# Tuning a nanobody against a TATA-box-binding protein

The target was the TATA-box-binding protein from Thermoplasmata, or possibly one domain of it.

Target sequence: MVDVVVENIVVSAQVADEIDLDKLSKELPEAQYNPDLFPGLTIRSVSPRAAVILFSNGKAVCTGAKNIGDARDAVKKVCGMLGSKGFAVNKNPRVTVQNMVVSTNLKRDIDLGSIADSLKTKVEYEPERFPGLVYRTESDVVLLVFNSGRVVGTGGKSKKEMEMALKGLMEEISSIGVIEK

Starting nanobody, numbered sequentially like the target: QVQLVESGGGLVQPGGSLRLSCAASGSLIILADHGWYRQAPGKQRELVAHILSFGMEYYADSVKGRFTISRDNAKNTVYLQMNSLKPEDTAVYYCNELGSYSILNGGPGEPTRVSWGQGTQVTVSS

The predicted pose of the binder on its target:
């Protein structure tokens, strides 16, 4: 059994009907806000380590946390701070998991070309466009396999979902992957 | 090296439609955030629409309800469907990509890398 590491959990919440980001930027000079490059205003947290991104339509996105509790806490902390500054916010917003990124390592070099030849339409491998092999599941989960044996999973909303997708992939490539040596 | 190539611009009458394409190479669009921006002559570049790597969309008020950002993950391409075009939509439209690995690294709120396309001209005139 390979170790599956949760690398990132992304959550969203509707924290207000709208947020005046220009006003907030003036009242919160440590925030990062450059609307010429990105529409969100970013507030970084150290404990828990995360970034909370606020949008003018009242949405918040939290990224960088490695568990759901930390993501929820980061959002709540920002909502409390906004309320203390007089913004009309929901101090206990419903938090929704939007994405989970995981990684694992198969601990061997992988012949991606051989996998692509065997799995055909189940995978995409165009190394001139992207160095990894792309395995699209029937759900929103996508698995990226690299010749080093690293596998990155994205698109799922729980660790169990990601582990099940990884198990399915490993079963499909087990005989193919051992031949490249 | 991330490369972005826009296409689909042109001349169109008011009320018409266009679809812009932004084809990406050197990255996977599911791992990064993408945006459409526009710049009219003598004006600053402004946001039109943005799509986060996990699919959340954001629109400028001036285009909300008329424009739709989308993507085709298999073609590694981001789209901007522009309906009900107005003369004030006339601009060069640019696609950008923000941090190919931001989601894997716990995503900083500010992009660590920004890549831009060369732009495609949209002209709306009677």
């Amino acid at each position: 059994m390979v170790d599956v590491v949760v690398e990132n959990i992304v959550v969203s919440a509707q924290v207000a009907d709208e947020i005046d980001l220009d006003k907030l930027s003036k009242e919160l000079p440590e925030a990062q806000y450059n609307p010429d490059l990105f529409p969100g205003l970013t507030i970084r947290s150290v404990s828990p380590r995360a970034a909370v991104i606020l949008f003018s339509n009242g949405k918040a996105v939290c990224t960088g946390a490695k568990n759901i509790g930390d993501a929820r806490d980061a959002v709540k902390k920002v909502c409390g701070m906004l309320g203390s500054k007089g913004f009309a916010v929901n101090k206990n917003p419903r938090v929704t998991v939007q994405n989970m990124v995981v990684s694992t390592n198969l601990k061997r070099d992988i012949d991606l070309g051989s996998i692509a030849d065997s799995l055909k339409t189940k995978v995409e491998y165009e190394p001139e466009r992207f160095p990894g092999l792309v395995y699209r599941t029937e759900s929103d989960v996508v698995l990226l396999v690299f010749n080093s044996g690293r596998v990155v999973g994205t698109g799922g909303k729980s660790k169990k979902e990601m582990e099940m997708a990884l198990k399915g992939l490993m079963e499909e490539i087990s005989s193919i992957g051992v031949i490249e040596k | 090296q991330v490369q972005l190539v826009e296409s689909g611009g042109g001349l169109v009458q008011p009320g018409g439609s266009l679809r812009l394409s932004c084809a990406a190479s050197g990255s996977l669009i599911i791992l990064a955030d993408h945006g459409w921006y526009r710049q009219a002559p003598g004006k600053q570049r402004e946001l039109v629409a943005h799509i986060l790597s996990f699919g959340m969309e954001y629109y400028a008020d001036s285009v909300k309800g008329r424009f739709t950002i989308s993507r085709d993950n298999a073609k590694n391409t981001v789209y901007l469907q522009m309906n009900s075009l107005k003369p004030e939509d006339t601009a060069v439209y640019y696609c950008n990509e923000l941090g190919s690995y931001s989601i894997l690294n716990g995503g900083p709120g500010e992009p660590t890398r920004v890549s831009w396309g060369q732009g495609t001209q949209v002209t709306v005139s009677s």

Every structure and binding effect described here was inferred by computation rather than observed in an experiment.

## Trial 1: L98T

The binder's Leu98, in CDR3, rested against the target's Phe38. With L98T, the binder was predicted to bind less avidly. Threonine made no lasting target contact, probably being too short and polar for this hydrophobic spot.

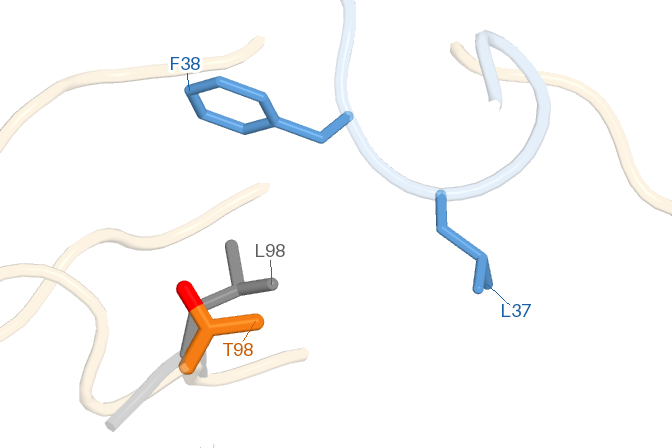
L98T near the target's Leu37 and Phe38, with the old side chain gray, the new one orange and target residues blue. Throughout, dashed lines are the polar contacts of just the one model drawn; a bond that most other predictions lack is treated as absent in the text.

## Trial 2: F54T

Phe54, in the binder's CDR2, lay against the target's Val10, Val61, Gln98 and Asn99. For predicted binding, F54T was highly detrimental. Threonine kept only Val10 and Gln98. Nearby, the binder's Met56 lost the target's Phe55, and its Tyr58 lost a hydrogen bond to the target's Ser56. The large ring seemed to brace this stretch of the loop.

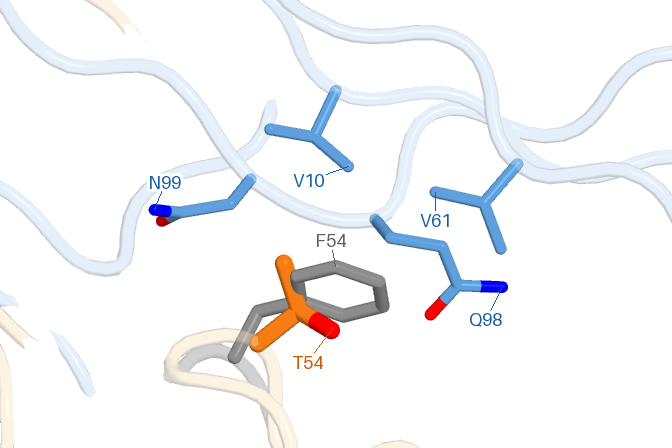
F54T with the target's Val10, Val61, Gln98 and Asn99.

## Trial 3: P108V

The binder's CDR3 residue Pro108 only grazed the target's Arg44. P108V was likely a wash. Valine settled against the target's Arg49 and Ala50, but those contacts brought no evident benefit, and proline stayed.

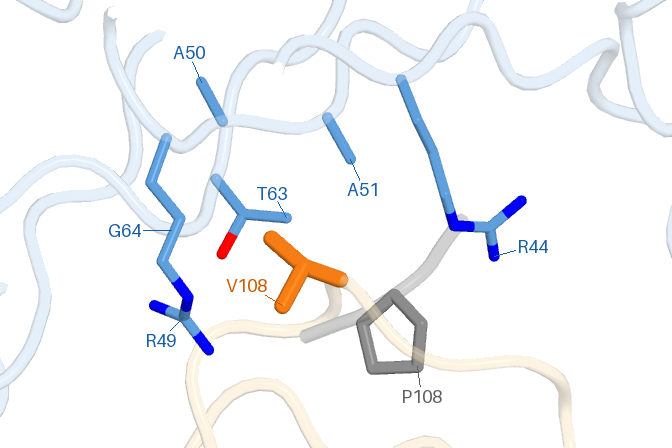
P108V with target residues including Arg44, Arg49 and Ala50.

## Trial 4: G106Y

Gly106, also in the binder's CDR3, brushed the target's Asn8, Thr63 and Gly64. When it became tyrosine, predicted binding went up, and G106Y was carried forward. Tyrosine only skimmed Asn8, and the binder's Tyr58 lost the target's Asn57, so the contacts did not explain the gain. Replacing a flexible glycine may have steadied the loop.

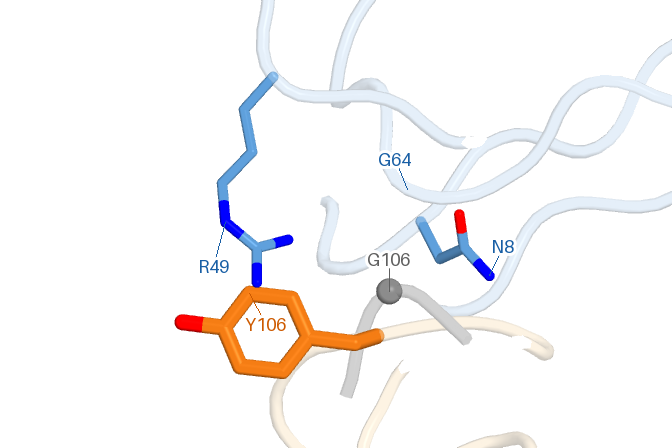
G106Y with the target's Asn8, Arg49 and Gly64.

## Trial 5: N105L

Next door in the binder, Asn105 had no consistent contact with the target. With N105L, the model suggested weaker binding than for the best design so far. Leucine found no partner either, although Tyr58 regained the target's Asn57. The contacts left the loss unexplained.

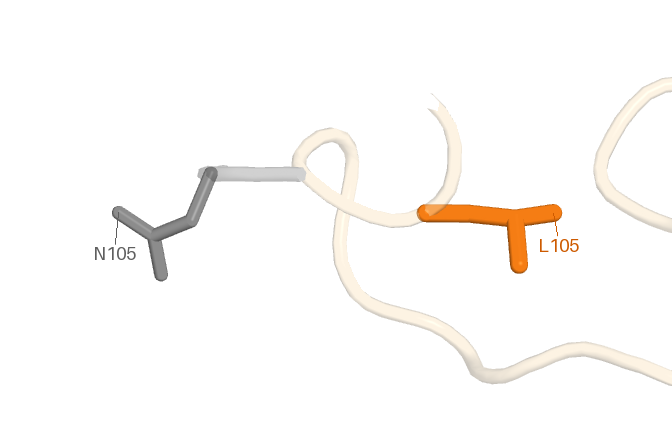
N105L, with the old binder laid onto the new pose and no target residue close enough to draw.

## Trial 6: L28I

Leu28, in the binder's CDR1, nestled against the target's Phe130, Val134 and Leu144. As far as modelled binding went, L28I was very harmful. Isoleucine held the first two but missed Leu144. It is as large as leucine but branches closer to the backbone, so shape probably mattered here.

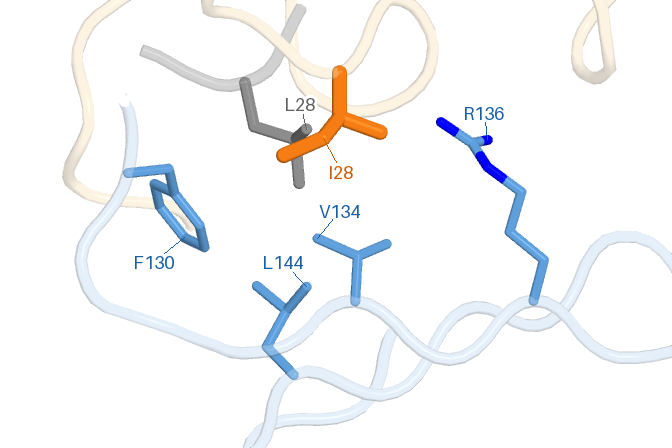
L28I with the target's Phe130, Val134, Arg136 and Leu144.

## Trial 7: G26Q

The binder's Gly26, in CDR1, made glancing contact with the target's Arg129. G26Q was likely neither a help nor a hindrance, and was not kept. Glutamine only brushed the target's Glu128 and Arg129, suggesting room for a side chain but little for it to grip.

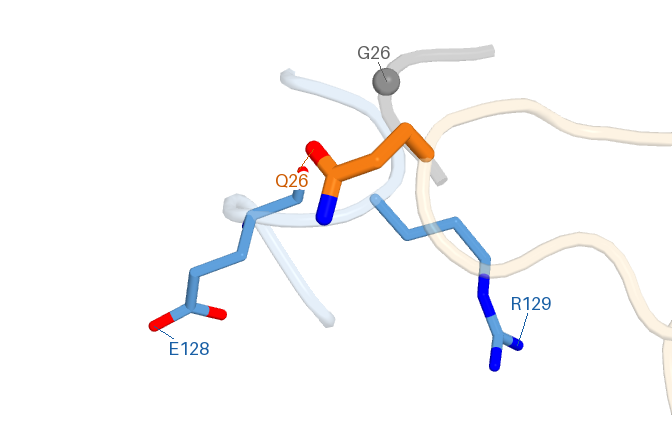
G26Q with the target's Glu128 and Arg129.

## Trial 8: L31W

Leu31, further along the binder's CDR1, leaned on the target's Leu144. With tryptophan in its place, predicted binding went down. The new ring kept Leu144 and also reached the target's Thr154. Extra contact was therefore not enough, and the bulky ring may have fitted awkwardly.

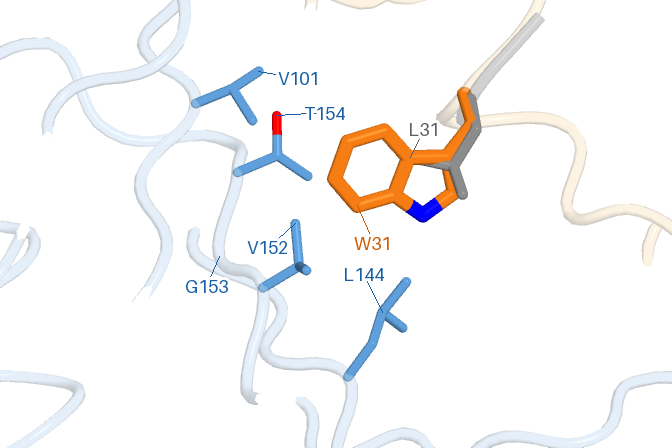
L31W with target residues including Leu144, Val152 and Thr154.

## Trial 9: Y101I

The binder's Tyr101, in CDR3, had no regular partner on the target. With Y101I, the binder was expected to bind much as before. Isoleucine met the target's Ile53, and its backbone hydrogen-bonded to the target's Thr63. The binder's Leu52 lost the target's Phe55, however, so gains and losses may have cancelled. Tyrosine stayed.

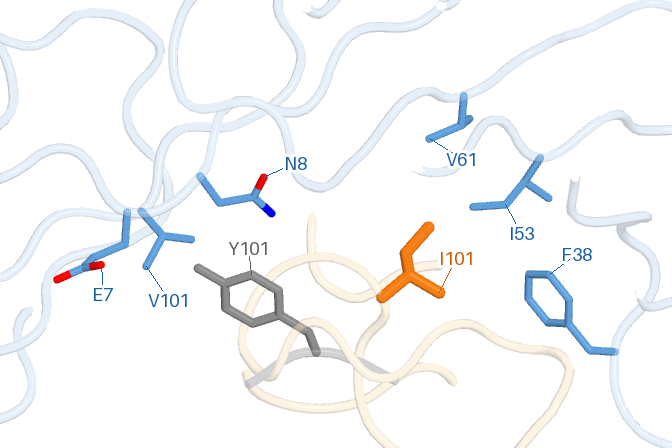
Y101I with target residues including Phe38, Ile53 and Val61.

## Trial 10: L28F

This change returned to the binder's Leu28 and its target partners Phe130, Val134 and Leu144. For computed binding, L28F was detrimental. Phenylalanine kept Phe130 and Val134 and added the target's Glu124 but, like isoleucine, missed Leu144. A larger hydrophobic group apparently could not replace leucine's fit.

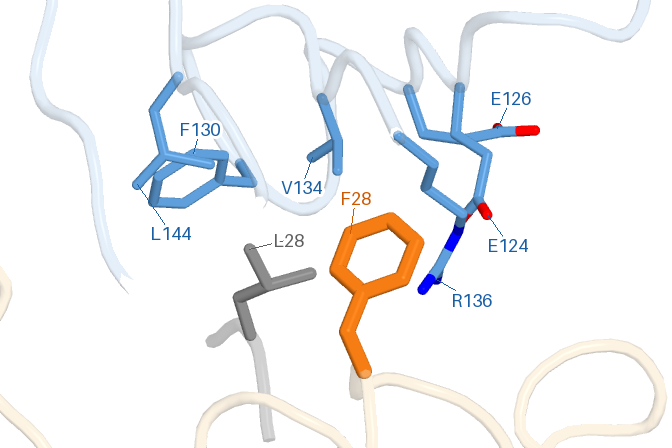
L28F with target residues including Glu124, Phe130, Val134 and Leu144.

## Trial 11: V114S

Val114, late in the binder's CDR3, sat against the target's Leu37. V114S was likely a major setback. Serine had no stable target contact, and the binder's framework Tyr37 lost the target's Asp36. A small polar group probably left Leu37 poorly covered and loosened the surrounding packing.

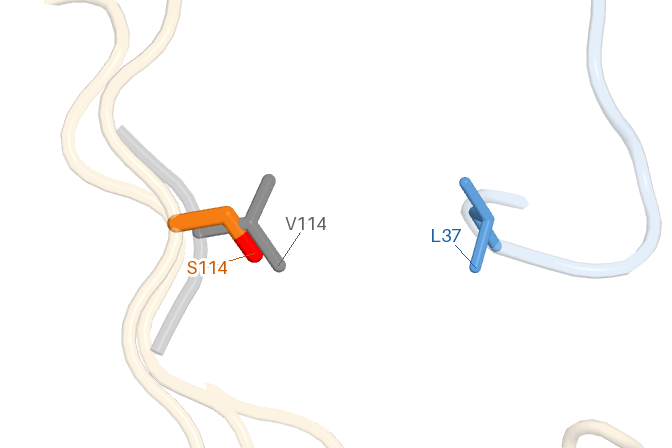
V114S with the target's Leu37.

## Trial 12: L28S

The binder's Leu28, bridging the target's Phe130, Val134 and Leu144, was next swapped for serine. Predicted binding fell sharply. Serine touched only Phe130, presumably lacking the reach and hydrophobic surface for the rest. Like isoleucine and phenylalanine, it gave up Leu144.

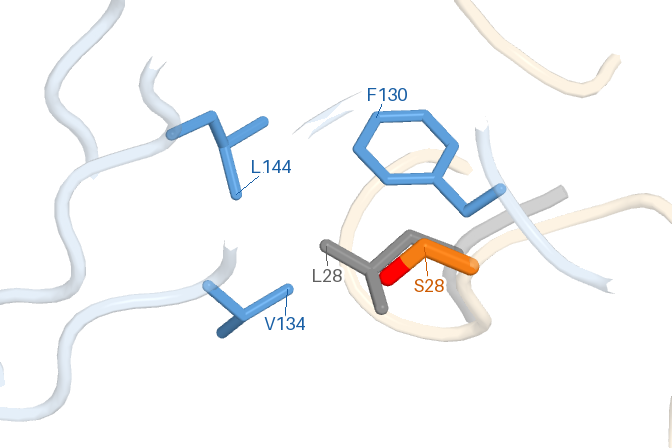
L28S with the target's Phe130, Val134 and Leu144.

## Trial 13: L98S

The binder's Leu98 still lay against the target's Phe38. With L98S, the modelled grip on the target weakened. Serine hardly reached the ring. Together with threonine's result, this suggested that small polar residues were a poor match here.

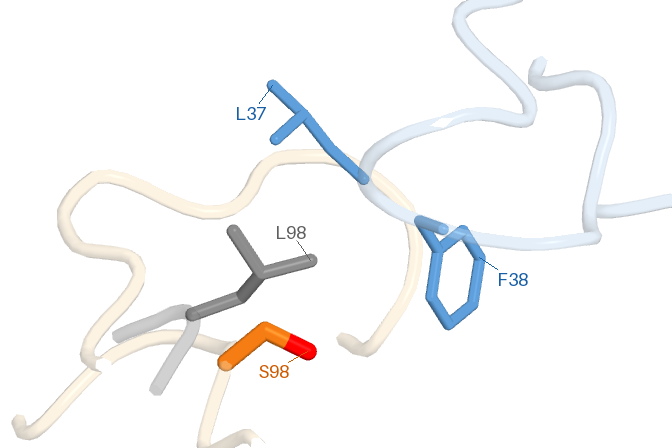
L98S with the target's Leu37 and Phe38.

## Trial 14: G107I

Gly107, in the binder's CDR3, lightly touched the target's Asn8, Thr63 and Gly64. For predicted binding, G107I was beneficial, and it joined G106Y in the best design so far. Isoleucine packed against the target's Ala51, and the backbone of the binder's Gly109 gained a hydrogen bond to the target's Gln32. A branched hydrophobic residue may have both filled space and restrained the loop.

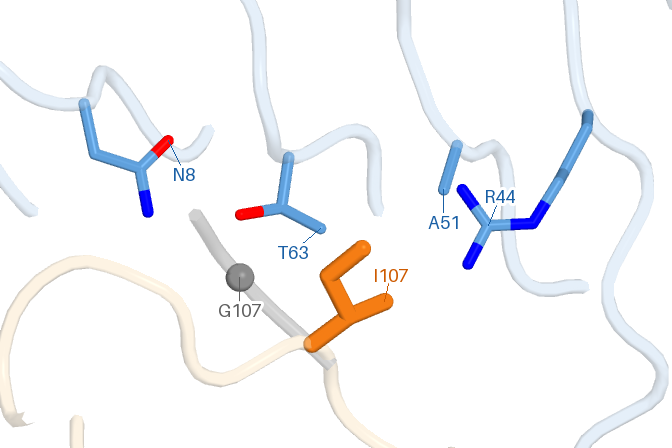
G107I with the target's Asn8, Arg44, Ala51 and Thr63.

## Trial 15: E110D

The binder's Glu110, in CDR3, lay against the target's Gln32 and formed a salt bridge with the target's Arg44. E110D was likely an improvement, and was carried forward.

The shorter aspartate made no persistent target contact, but its surroundings rearranged. The binder's Asp33 replaced its Leu98 against the target's Phe38, and its Asn96 hydrogen-bonded to the backbone of the target's Leu37. At the target's Gln32, packing by Pro111 replaced the hydrogen bond from Gly109. Giving up the salt bridge may have let the loop settle better.

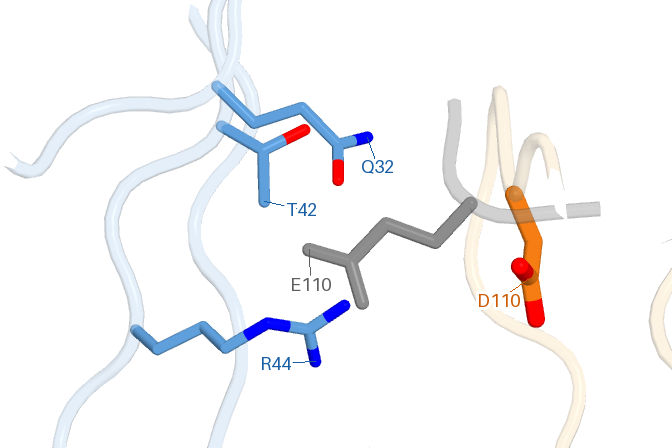
E110D with the target's Gln32, Thr42 and Arg44.

## Trial 16: P108Y

By now, the binder's Pro108 was tucked against the target's Phe38, Ile53 and Thr63. With tyrosine there, predicted binding dropped. The new residue left all three partners and merely grazed the target's Phe130. The binder's Leu104 also lost the target's Glu7 and Val152, suggesting that the large ring displaced the loop.

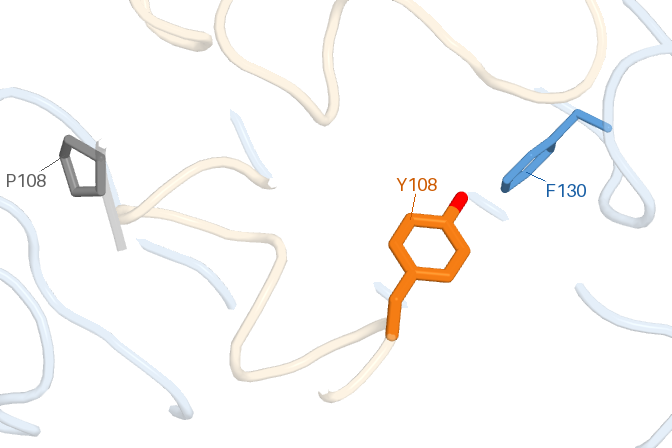
P108Y with the target's Phe130, the old binder laid onto the new pose.

## Trial 17: P108V

Valine was tried again at the binder's Pro108, this time with proline contacting the target's Phe38, Ile53 and Thr63. With P108V, the binder was expected to bind less tightly. Valine kept Ile53 and Thr63 but lost Phe38. The same change had been neutral in trial 3, probably because proline had little contact to lose then.

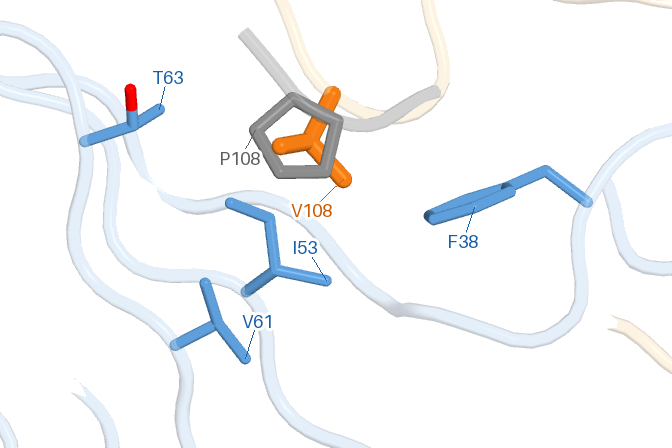
P108V with the target's Phe38, Ile53, Val61 and Thr63.

## Trial 18: N96R

The binder's Asn96, at the base of CDR3, hydrogen-bonded to the backbone of the target's Leu37. For modelled binding, N96R was unfavorable. Arginine kept that bond and added packing against Leu37. However, the binder's Asp33 lost the target's Phe38, and its Tyr58 lost both the target's Phe55 and the hydrogen bond to Ser56. The long side chain may have nudged the binder out of position.

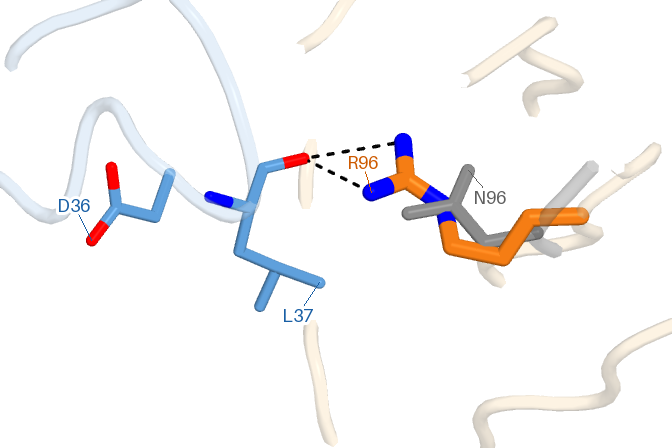
N96R with the target's Asp36 and Leu37.

## What this target wants from a binder

The best design overall came from trial 15 and combined G106Y, G107I and E110D. It was predicted to bind far better than the starting nanobody, with a confidently modelled interface.

Final sequence: QVQLVESGGGLVQPGGSLRLSCAASGSLIILADHGWYRQAPGKQRELVAHILSFGMEYYADSVKGRFTISRDNAKNTVYLQMNSLKPEDTAVYYCNELGSYSILNYIPGDPTRVSWGQGTQVTVSS

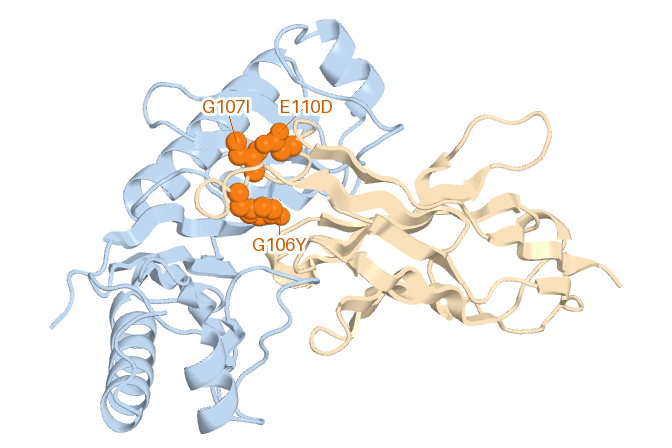
The final complex, with the target pale blue, the binder pale orange and side chains that differ from the start as orange spheres.

The predictions favored well-fitted hydrophobic side chains at the main contact sites. In CDR1, that meant Leu28 against the target's Phe130 and Val134, and Leu31 against its Leu144. In CDR2, it meant the ring of Phe54 over the target's Val10 and Val61. The target's loop around Leu37 and Phe38 was best served by the binder's hydrophobic Leu98 and Val114, with the compact Asn96 bonding to its backbone.

Elsewhere in CDR3, the predictions favored tyrosine at 106, whose backbone ended up hydrogen-bonded to the target's Thr63, and isoleucine at 107, against the target's Ala51. They also preferred the shorter acid at 110, even without a salt bridge, and proline at 108 once it was seated against the target's Phe38 and Ile53.

They argued against small polar residues at binder positions 28, 54, 98 and 114, bulkier ones at 28, 31, 96 and 108, and leucine at 105. Even isoleucine at 28 fared poorly, suggesting that this surface rewards shape as well as hydrophobicity.